# Designing a binder against an Ecp2 effector domain, one change at a time

The target is an Ecp2 effector protein domain-containing protein from Xylariales, possibly one domain of a longer protein. Ecp2-type effectors belong to a family of proteins secreted by fungi. The binder is a minibinder of 69 residues.

Target sequence: MQPTTLFFAAFTALVAGTTNAAAIQQPRDGARIAQFRVWSASGCSELNQGYFKVEESDVGACNNLTAYVPSPGAKSAMLEQLNYPAAEGCSLDIFTDETCSDGRRALSSLRACEDAPVEEGGDSWGSWQVLCNKPGDV

Starting binder sequence: VVEEIDLAAEVYREEDFERDLVPDVIEFRGRRFRVKAALRLPRPDRPILRFLVRDVATGEYYRLIVRAQ

The two are predicted to dock like this:
Amino acid sequence: MQPTTLFFAAFTALVAGTTNAAAIQQPRDGARIAQFRVWSASGCSELNQGYFKVEESDVGACNNLTAYVPSPGAKSAMLEQLNYPAAEGCSLDIFTDETCSDGRRALSSLRACEDAPVEEGGDSWGSWQVLCNKPGDV
Amino acid sequence: VVEEIDLAAEVYREEDFERDLVPDVIEFRGRRFRVKAALRLPRPDRPILRFLVRDVATGEYYRLIVRAQ
């Protein structure tokens, strides 16, 4: 078993220490929300092409996958981590186009593989977006 | 601005990439770089690991390139 829990605690404390005086004004800026991984074939089983770390600074923006993932593209994706409390009120979606418009699929279940839809000429995940709703902040 | 920095002195094994053992923050020559993405780029002789990172102090983005062993 990897000692990631101890590593998280130490690293989080150091980061939080620099932000608490200003952190109430910018709490979670740069905090990790999630991590997902992509593969070159369906089933999350072929070539592991790498992972993306989702942070609070990413909220609201559409993020291109096609620009970073090498040929043959991201054929499948899997949510690997959700980090609380940063992930509270957040949803992570992937899309088949590069502008977060088409083929939306939620990455909501840990370790559930999401295959890109198969159709003629194209079958890769092309973009991702995280949206968070945290009404009632003090 | 994205700038390429060759980390030839840093060595990451392919299995570390597979086992998610790449750290969230990379320190290099007194600078800290927050990892945003880690990608495996296949090559004929050996794979290249490419990290998309952001300098913690300046907010600038870089690509860090390491040859896997």

Everything here is computed, not measured: the structures are modelled, and the binding outcomes are predictions based on how favorably a model rates each interface.

## The site and the starting interface

The site centers on a target strand running from Gln49 to Lys53. The binder's strand 3 lies alongside it, with backbone hydrogen bonds pairing binder Lys36 with target Lys53, Ala38 with Tyr51, and Arg40 with Gln49. Target Phe52, Tyr68 and Pro70 offer greasy and aromatic surface to binder residues 37, 39 and 41.

Around this core the site is charged. Target Glu55 and Asp58 face binder Lys36, and Glu55 also pairs with Arg34. On the other side, target Arg32, Arg37 and Lys53 meet acidic binder residues, Asp20 and Asp24. Helix 1 of the binder adds Phe17 and Glu18 near target Asn48 and Gly50.

Each mutant below is compared with the best design so far, called the template. The starting design is the first template.

## Alanine 37 to isoleucine

With alanine 37 changed to isoleucine, predicted affinity rises sharply, and this mutant becomes the template. Ala37 sits in strand 3 and touches only target Phe52. Ile37 keeps that contact and reaches Tyr68 as well. Nearby, the backbones of binder Phe17 and Val22 gain hydrogen bonds to target Tyr51 and Lys53, while Asp20 gives up its hydrogen bond to Gln81. The likely reason for the gain is size: a larger greasy side chain covers more of the aromatic surface.

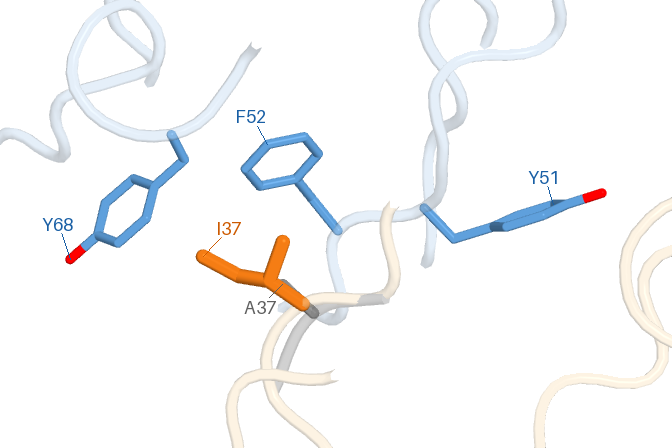
Close-up of alanine 37 to isoleucine, with the old side chain in gray, the new one in orange, and target residues Tyr51, Phe52 and Tyr68 in blue. Only one of the repeated predictions is pictured each time, with dashes for its possible hydrogen bonds; the text follows the consensus of the predictions, so the two can differ.

## Valine 56 to leucine

The change of valine 56 to leucine is predicted to diminish binding, so the template stays as it is. Val56 lies in a loop at the margin of the interface, with only a slight approach to target Arg28, and Leu56 makes no lasting contact at all. Elsewhere, the backbone hydrogen bonds from binder Phe17 to Tyr51 and from Val22 to Lys53 disappear, although the Lys36 side chain gains one to the backbone of Lys53. Losing those two bonds may matter, but nothing at position 56 itself shows why they go.

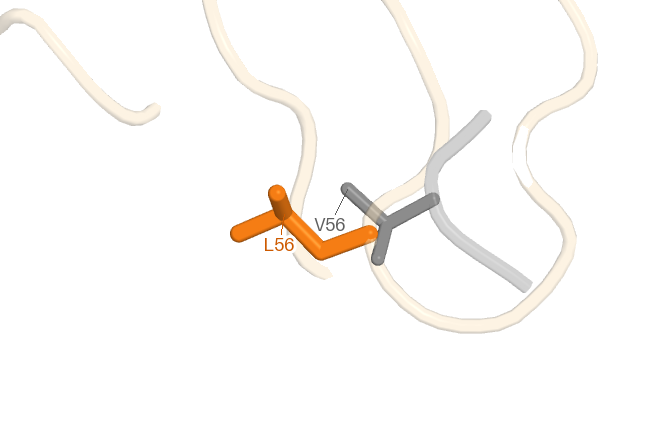
Close-up of valine 56 to leucine, where no target residue is close enough to be drawn.

## Leucine 41 to histidine

Predicted affinity falls a long way when leucine 41 becomes histidine, and the template is kept. Leu41, in strand 3, rests against target Pro70. His41 has no lasting contact with the target, and the Phe17 and Val22 backbone hydrogen bonds are lost here too. A polar ring is probably a poor substitute for a greasy side chain beside a proline.

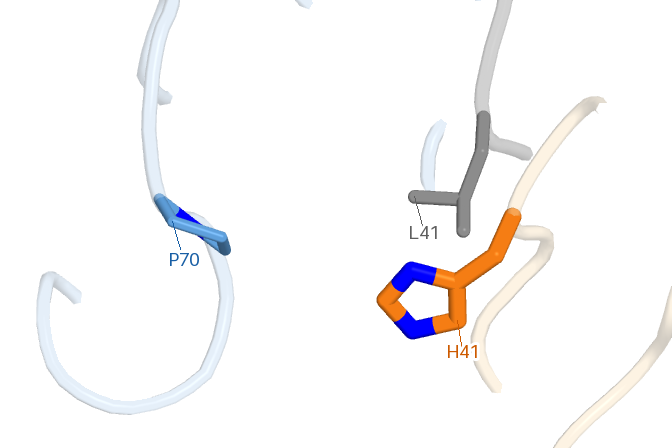
Close-up of leucine 41 to histidine, with target residue Pro70.

## Proline 23 to valine

Replacing proline 23 with valine is expected to hurt binding, and the template does not change. Pro23 sits in the loop after helix 1, only just within reach of target Lys53. In the mutant the binder settles into a somewhat different pose, where the backbone of Val23 hydrogen-bonds to Tyr51. In exchange, Phe17 loses both its backbone hydrogen bond to Tyr51 and its side-chain contact there, and Asp20 loses its hydrogen bond to Gln35. The new bond apparently does not repay those losses.

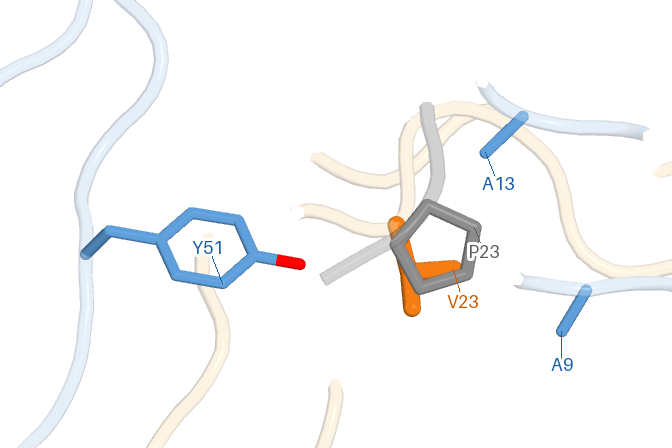
Close-up of proline 23 to valine, the old binder laid onto the new pose, with target residues Ala9, Ala13 and Tyr51.

## Valine 56 to tyrosine

This mutant, valine 56 to tyrosine, is less likely to bind, by the model, and is not carried forward. The loop position again goes from a marginal approach to target Arg28 to no lasting contact. Tyrosine is larger and more polar than leucine, yet it finds no partner either. No other contact changes, so the contacts do not explain the drop.

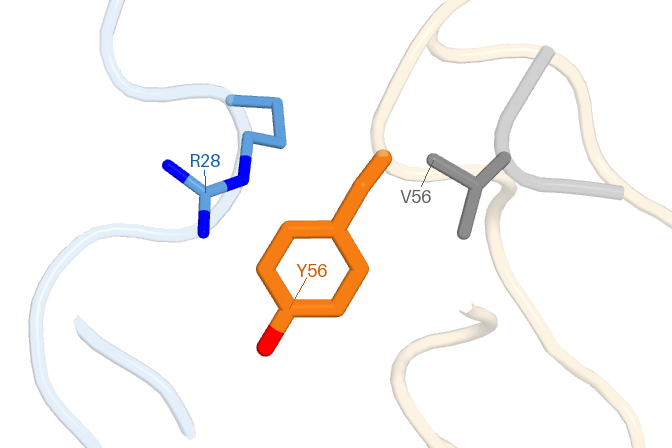
Close-up of valine 56 to tyrosine, with target residue Arg28.

## Arginine 34 to asparagine

With arginine 34 changed to asparagine, predicted affinity is much lower, and the template holds. In the template, Arg34 forms salt bridges with target Asp29 and Glu55, and its side chain hydrogen-bonds to the backbone of Gly30. It does all this despite sitting close to target Arg32, a like charge. Asn34 keeps only a faint approach to Arg32. The plausible cause is that asparagine is short and uncharged, so it cannot replace the salt bridges.

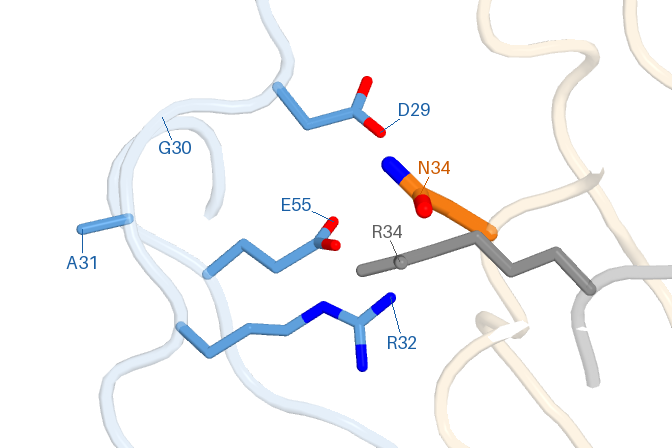
Close-up of arginine 34 to asparagine, with target residues Asp29, Gly30, Ala31, Arg32 and Glu55.

## Arginine 34 to histidine

Arginine 34 to histidine is likewise predicted to weaken binding severely, leaving the template in place. His34 loses the salt bridges to target Asp29 and Glu55 and the hydrogen bond to the backbone of Gly30, ending up just short of real contact with Arg32. Histidine is shorter than arginine and mostly uncharged at neutral pH, so the explanation that fits asparagine probably fits here too. The Lys36 side chain gains a hydrogen bond to the backbone of Lys53, which does not appear to compensate.

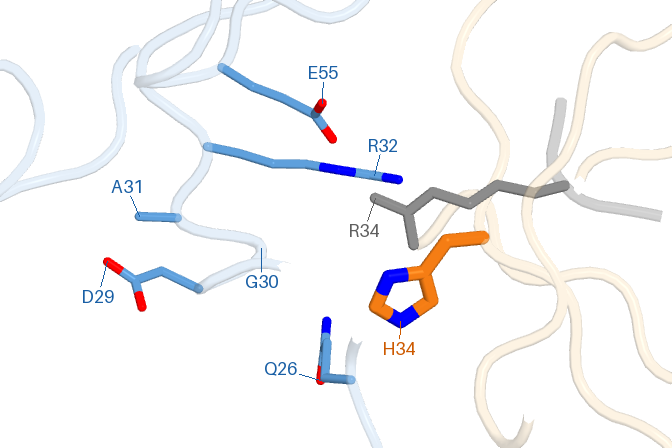
Close-up of arginine 34 to histidine, with target residues Gln26, Asp29, Gly30, Ala31, Arg32 and Glu55.

## Phenylalanine 17 to leucine

Changing phenylalanine 17 to leucine is predicted to boost binding, and the mutant becomes the new template. Phe17, in helix 1, touches target Asn48, Gly50 and Tyr51, and its backbone hydrogen-bonds to Tyr51. Leu17 touches only Gly50, and its backbone hydrogen-bonds to Arg37 instead. Direct contact therefore shrinks at this position, but the neighbors gain: Glu18 now meets Asn48, Asp20 hydrogen-bonds to Gln81, and the Lys36 side chain bonds to the backbone of Lys53. A smaller side chain may give these polar partners room to settle.

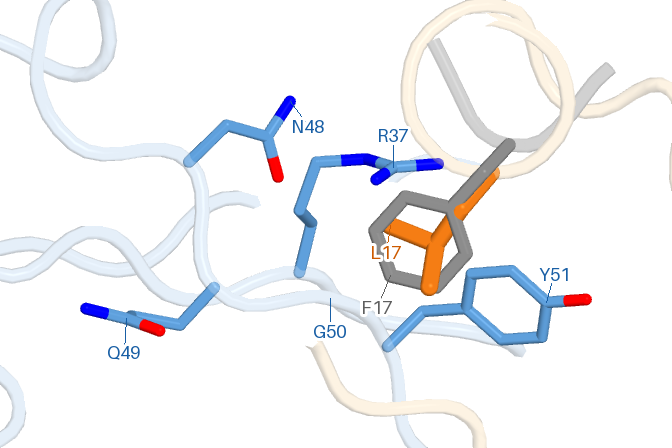
Close-up of phenylalanine 17 to leucine, with target residues Arg37, Asn48, Gln49, Gly50 and Tyr51.

## Lysine 36 to methionine with alanine 38 to serine

Lysine 36 to methionine and alanine 38 to serine are made together, and predicted affinity drops steeply; the template is unchanged. In the template, Lys36 pairs with target Lys53 through the backbone and forms salt bridges with Glu55 and Asp58, while Ala38 pairs with Tyr51 and lies against it. For the double mutant the model does not settle on a trustworthy arrangement, so its new contacts cannot be read. Methionine has no charge to offer the two acids, which may contribute, but the two changes cannot be separated.

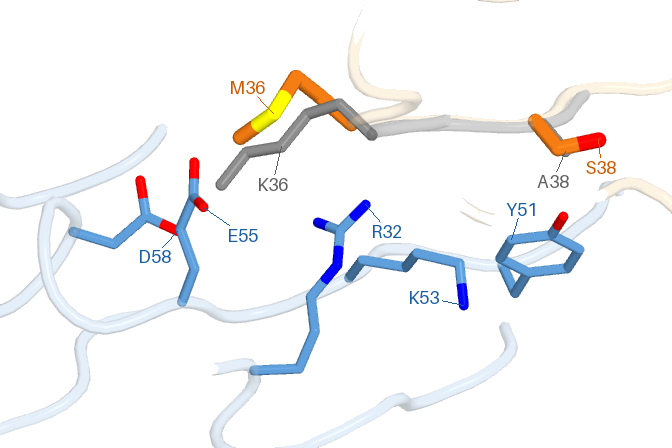
Close-up of lysine 36 to methionine and alanine 38 to serine, with target residues Arg32, Tyr51, Lys53, Glu55 and Asp58.

## Leucine 39 to asparagine

Leucine 39 to asparagine is expected to hurt, and the template stands. Leu39, in strand 3, touches target Gly50, Phe52 and Tyr68. Asn39 keeps Tyr68 and adds a side-chain hydrogen bond to that residue's backbone, but loses Gly50 and Phe52. The binder also moves, and Asp20 trades its hydrogen bond to Gln81 for a salt bridge with Arg37. A polar side chain is probably a weaker match for Phe52 than a greasy one, even with a hydrogen bond gained.

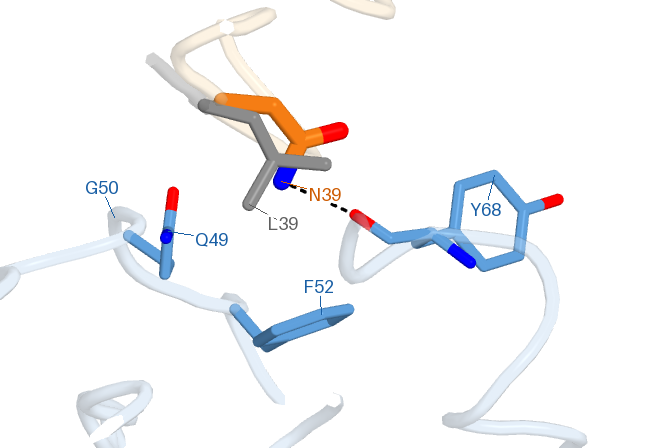
Close-up of leucine 39 to asparagine, with target residues Gln49, Gly50, Phe52 and Tyr68.

## Isoleucine 37 to tryptophan

When isoleucine 37 becomes tryptophan, the mutant is far less likely to bind, by the model, and the template remains. Locally little seems wrong: Trp37 still touches target Phe52 and Tyr68, and its side chain gains a hydrogen bond to the backbone of Gln49. But the binder shifts, and helix 1 pays for it. Leu17 loses its backbone hydrogen bond to Arg37 and its contact with Gly50, and Glu18 loses Asn48. Tryptophan is probably too bulky to fit here without displacing the rest of the binder.

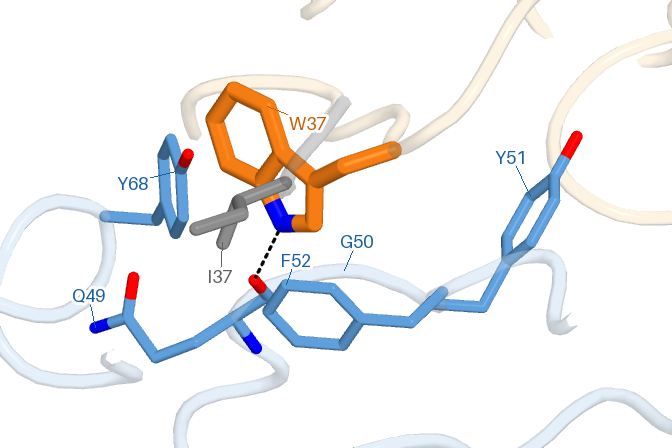
Close-up of isoleucine 37 to tryptophan, with target residues Gln49, Gly50, Tyr51, Phe52 and Tyr68.

## Arginine 34 to lysine with valine 35 to phenylalanine

Here arginine 34 becomes lysine and valine 35 becomes phenylalanine, and predicted affinity falls heavily. The template is retained. Lys34 keeps a positive charge and forms salt bridges with target Asp29 and Glu55, still close to the like charge of Arg32. Phe35 keeps the backbone hydrogen bond to Arg32 that Val35 makes. The binder shifts in the model, yet the listed contacts look largely intact and do not account for so large a loss. Nor can the loss be assigned to either change.

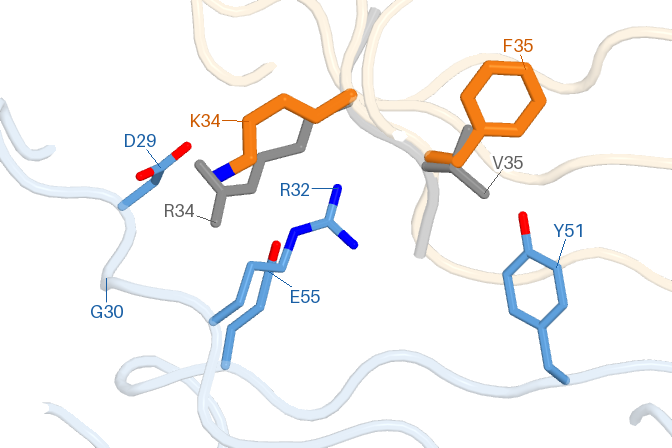
Close-up of arginine 34 to lysine and valine 35 to phenylalanine, the old binder laid onto the new pose, with target residues Asp29, Gly30, Arg32, Tyr51 and Glu55.

## Alanine 8 to proline with valine 56 to leucine

Alanine 8 to proline is combined with valine 56 to leucine, and predicted affinity is higher; the double mutant takes over as the template. Both positions lie in loops, and neither touches the target before or after the change. The contacts therefore offer no explanation. Leucine 56 alone was predicted to weaken binding, but that was in an earlier template that still had Phe17. The benefit could come from proline 8, from the pairing, or from the altered background.

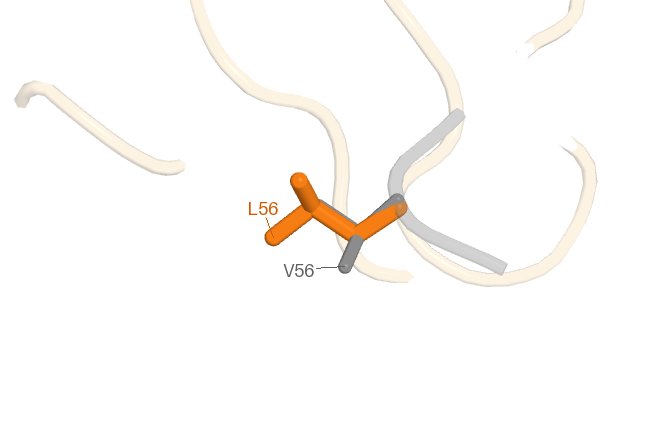
Close-up of valine 56 to leucine, where no target residue is close enough to be drawn.

## Arginine 40 to isoleucine

Arginine 40 to isoleucine leaves predicted affinity essentially unchanged, and the template is not replaced. Arg40 contributes through its backbone, which pairs with target Gln49. Ile40 keeps that pairing, and its side chain also rests on Gln49, while Leu17 and Leu39 both lose contact with Gly50. Since the backbone does the main work here, it is reasonable that the side chain matters little.

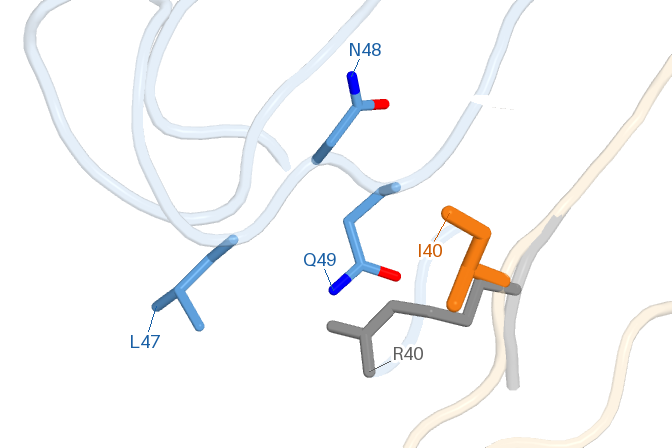
Close-up of arginine 40 to isoleucine, with target residues Leu47, Asn48 and Gln49.

## Lysine 36 to tyrosine

The change of lysine 36 to tyrosine is predicted to diminish binding, and the template carries on. Tyr36 keeps the backbone pairing with target Lys53 and lies against Glu55. What disappears is the side-chain hydrogen bond to the backbone of Lys53 and both salt bridges, to Glu55 and Asp58. Tyrosine has no positive charge to set against two acids, which is the probable cost.

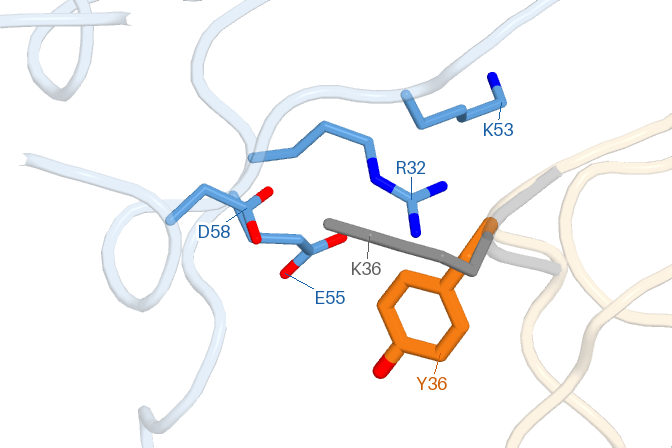
Close-up of lysine 36 to tyrosine, with target residues Arg32, Lys53, Glu55 and Asp58.

## Valine 22 to methionine with isoleucine 37 to leucine

Valine 22 to methionine and isoleucine 37 to leucine, taken together, are expected to hurt badly, so the template keeps its place. On paper the contacts look good. Met22 now lies against target Tyr51, which Val22 only approaches, and Leu37 still covers Phe52 and Tyr68. Asp20 even gains a salt bridge with Arg37. Nothing in these contacts explains the fall, and the two changes are not tested apart.

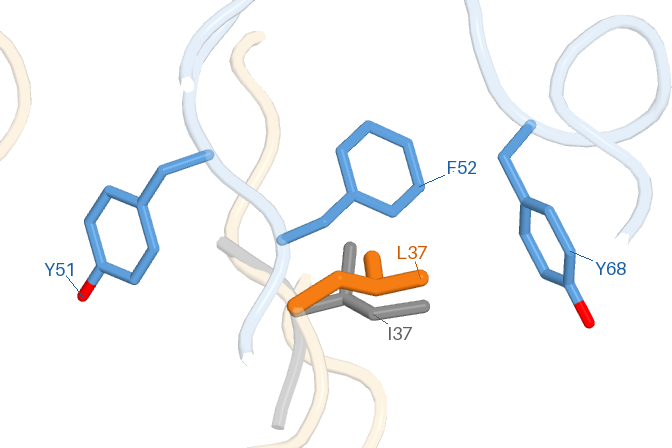
Close-up of isoleucine 37 to leucine, with target residues Tyr51, Phe52 and Tyr68.

## Glutamate 18 to asparagine

With glutamate 18 changed to asparagine, predicted affinity is lower, and the template is kept. Glu18, in helix 1, lies against target Asn48. Asn18 makes only marginal approaches to Asn48 and Arg37. Leu17 picks up Tyr51, while Pro42, at the far end of strand 3, loses Pro70. The shorter side chain probably reaches the target less well.

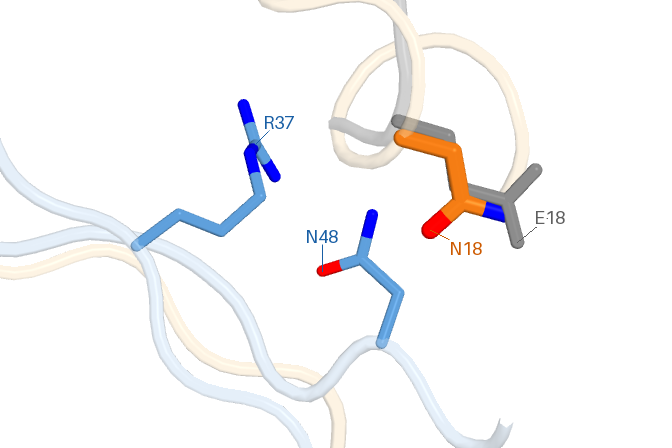
Close-up of glutamate 18 to asparagine, the old binder laid onto the new pose, with target residues Arg37 and Asn48.

## Leucine 17 to glutamine with aspartate 20 to tryptophan

Leucine 17 to glutamine and aspartate 20 to tryptophan are introduced together, and the model predicts a large loss of binding; the template stays. Gln17 has no lasting contact, so the backbone hydrogen bond to target Arg37 and the touch on Gly50 both go. Trp20 lies against Arg37 but gives up the hydrogen bonds to Gln35 and Gln81. Glu18, Leu39 and Pro42 also lose contacts. Trading an acid for a neutral ring beside an arginine may well cost something, though the share of each change is unknown.

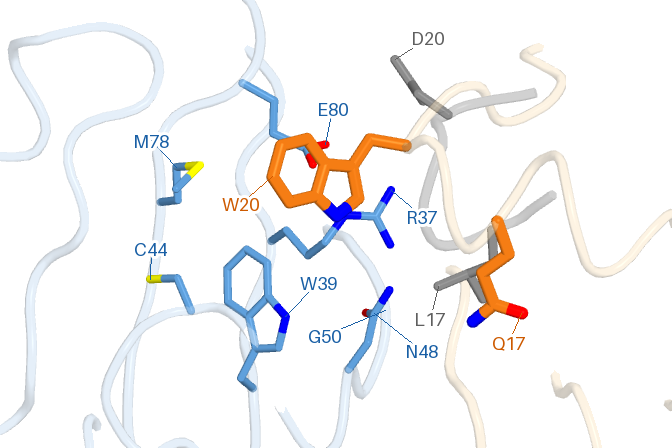
Close-up of leucine 17 to glutamine and aspartate 20 to tryptophan, the old binder laid onto the new pose, with target residues Arg37, Trp39, Cys44, Asn48, Gly50, Met78 and Glu80.

## The best design

The best design overall is the mutant that adds proline 8 and leucine 56 to isoleucine 37 and leucine 17. Its predicted affinity is far higher than that of the starting design, and the model is confident in its interface.

Final binder sequence: VVEEIDLPAEVYREEDLERDLVPDVIEFRGRRFRVKIALRLPRPDRPILRFLVRDLATGEYYRLIVRAQ

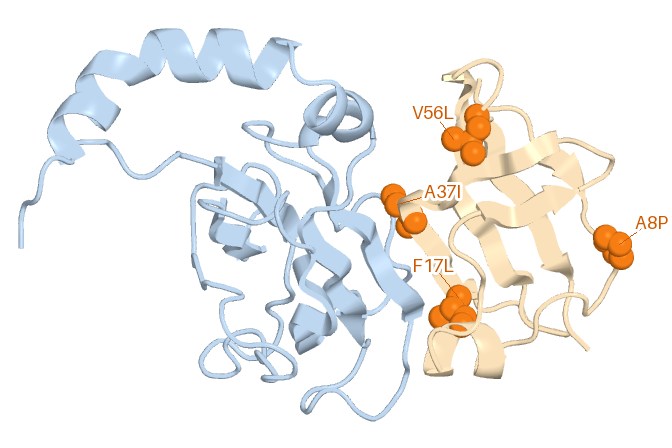
The whole final complex, with the target in pale blue, the binder in pale orange, and the side chains that differ from the start shown as orange spheres.

## What this target wants from a binder

The predictions favor a binder strand paired with target residues 49 to 53, with greasy side chains at 37, 39 and 41 facing Phe52, Tyr68 and Pro70. Position 37 wants a medium-sized one: isoleucine far outperforms alanine, and tryptophan is far worse than isoleucine. Leucine there remains unresolved, because it was tried only alongside methionine 22. Polar replacements at 39 and 41 are predicted to weaken binding.

Beside this core, the target's acids favor positive charge. Arginine suits position 34, where asparagine and histidine both do much worse; lysine there is not settled, having been tried only with phenylalanine 35. Lysine suits position 36, facing Glu55 and Asp58, and losing its charge to tyrosine costs predicted affinity.

On helix 1, leucine is preferred to phenylalanine at 17, and glutamate to asparagine at 18. Aspartate 20 makes useful-looking hydrogen bonds to Gln35 and Gln81, but its only replacement came with a second change. Position 40 tolerates a swap from arginine to isoleucine, provided the backbone pairing survives.

The loops call for caution. Proline 23 is better kept than changed to valine. At position 56, leucine and tyrosine each lower the prediction when introduced alone, yet leucine is part of a gain alongside proline 8. The broader warning is that a good local contact is not enough: tryptophan 37 and valine 23 both gain hydrogen bonds, and both are predicted to bind less well.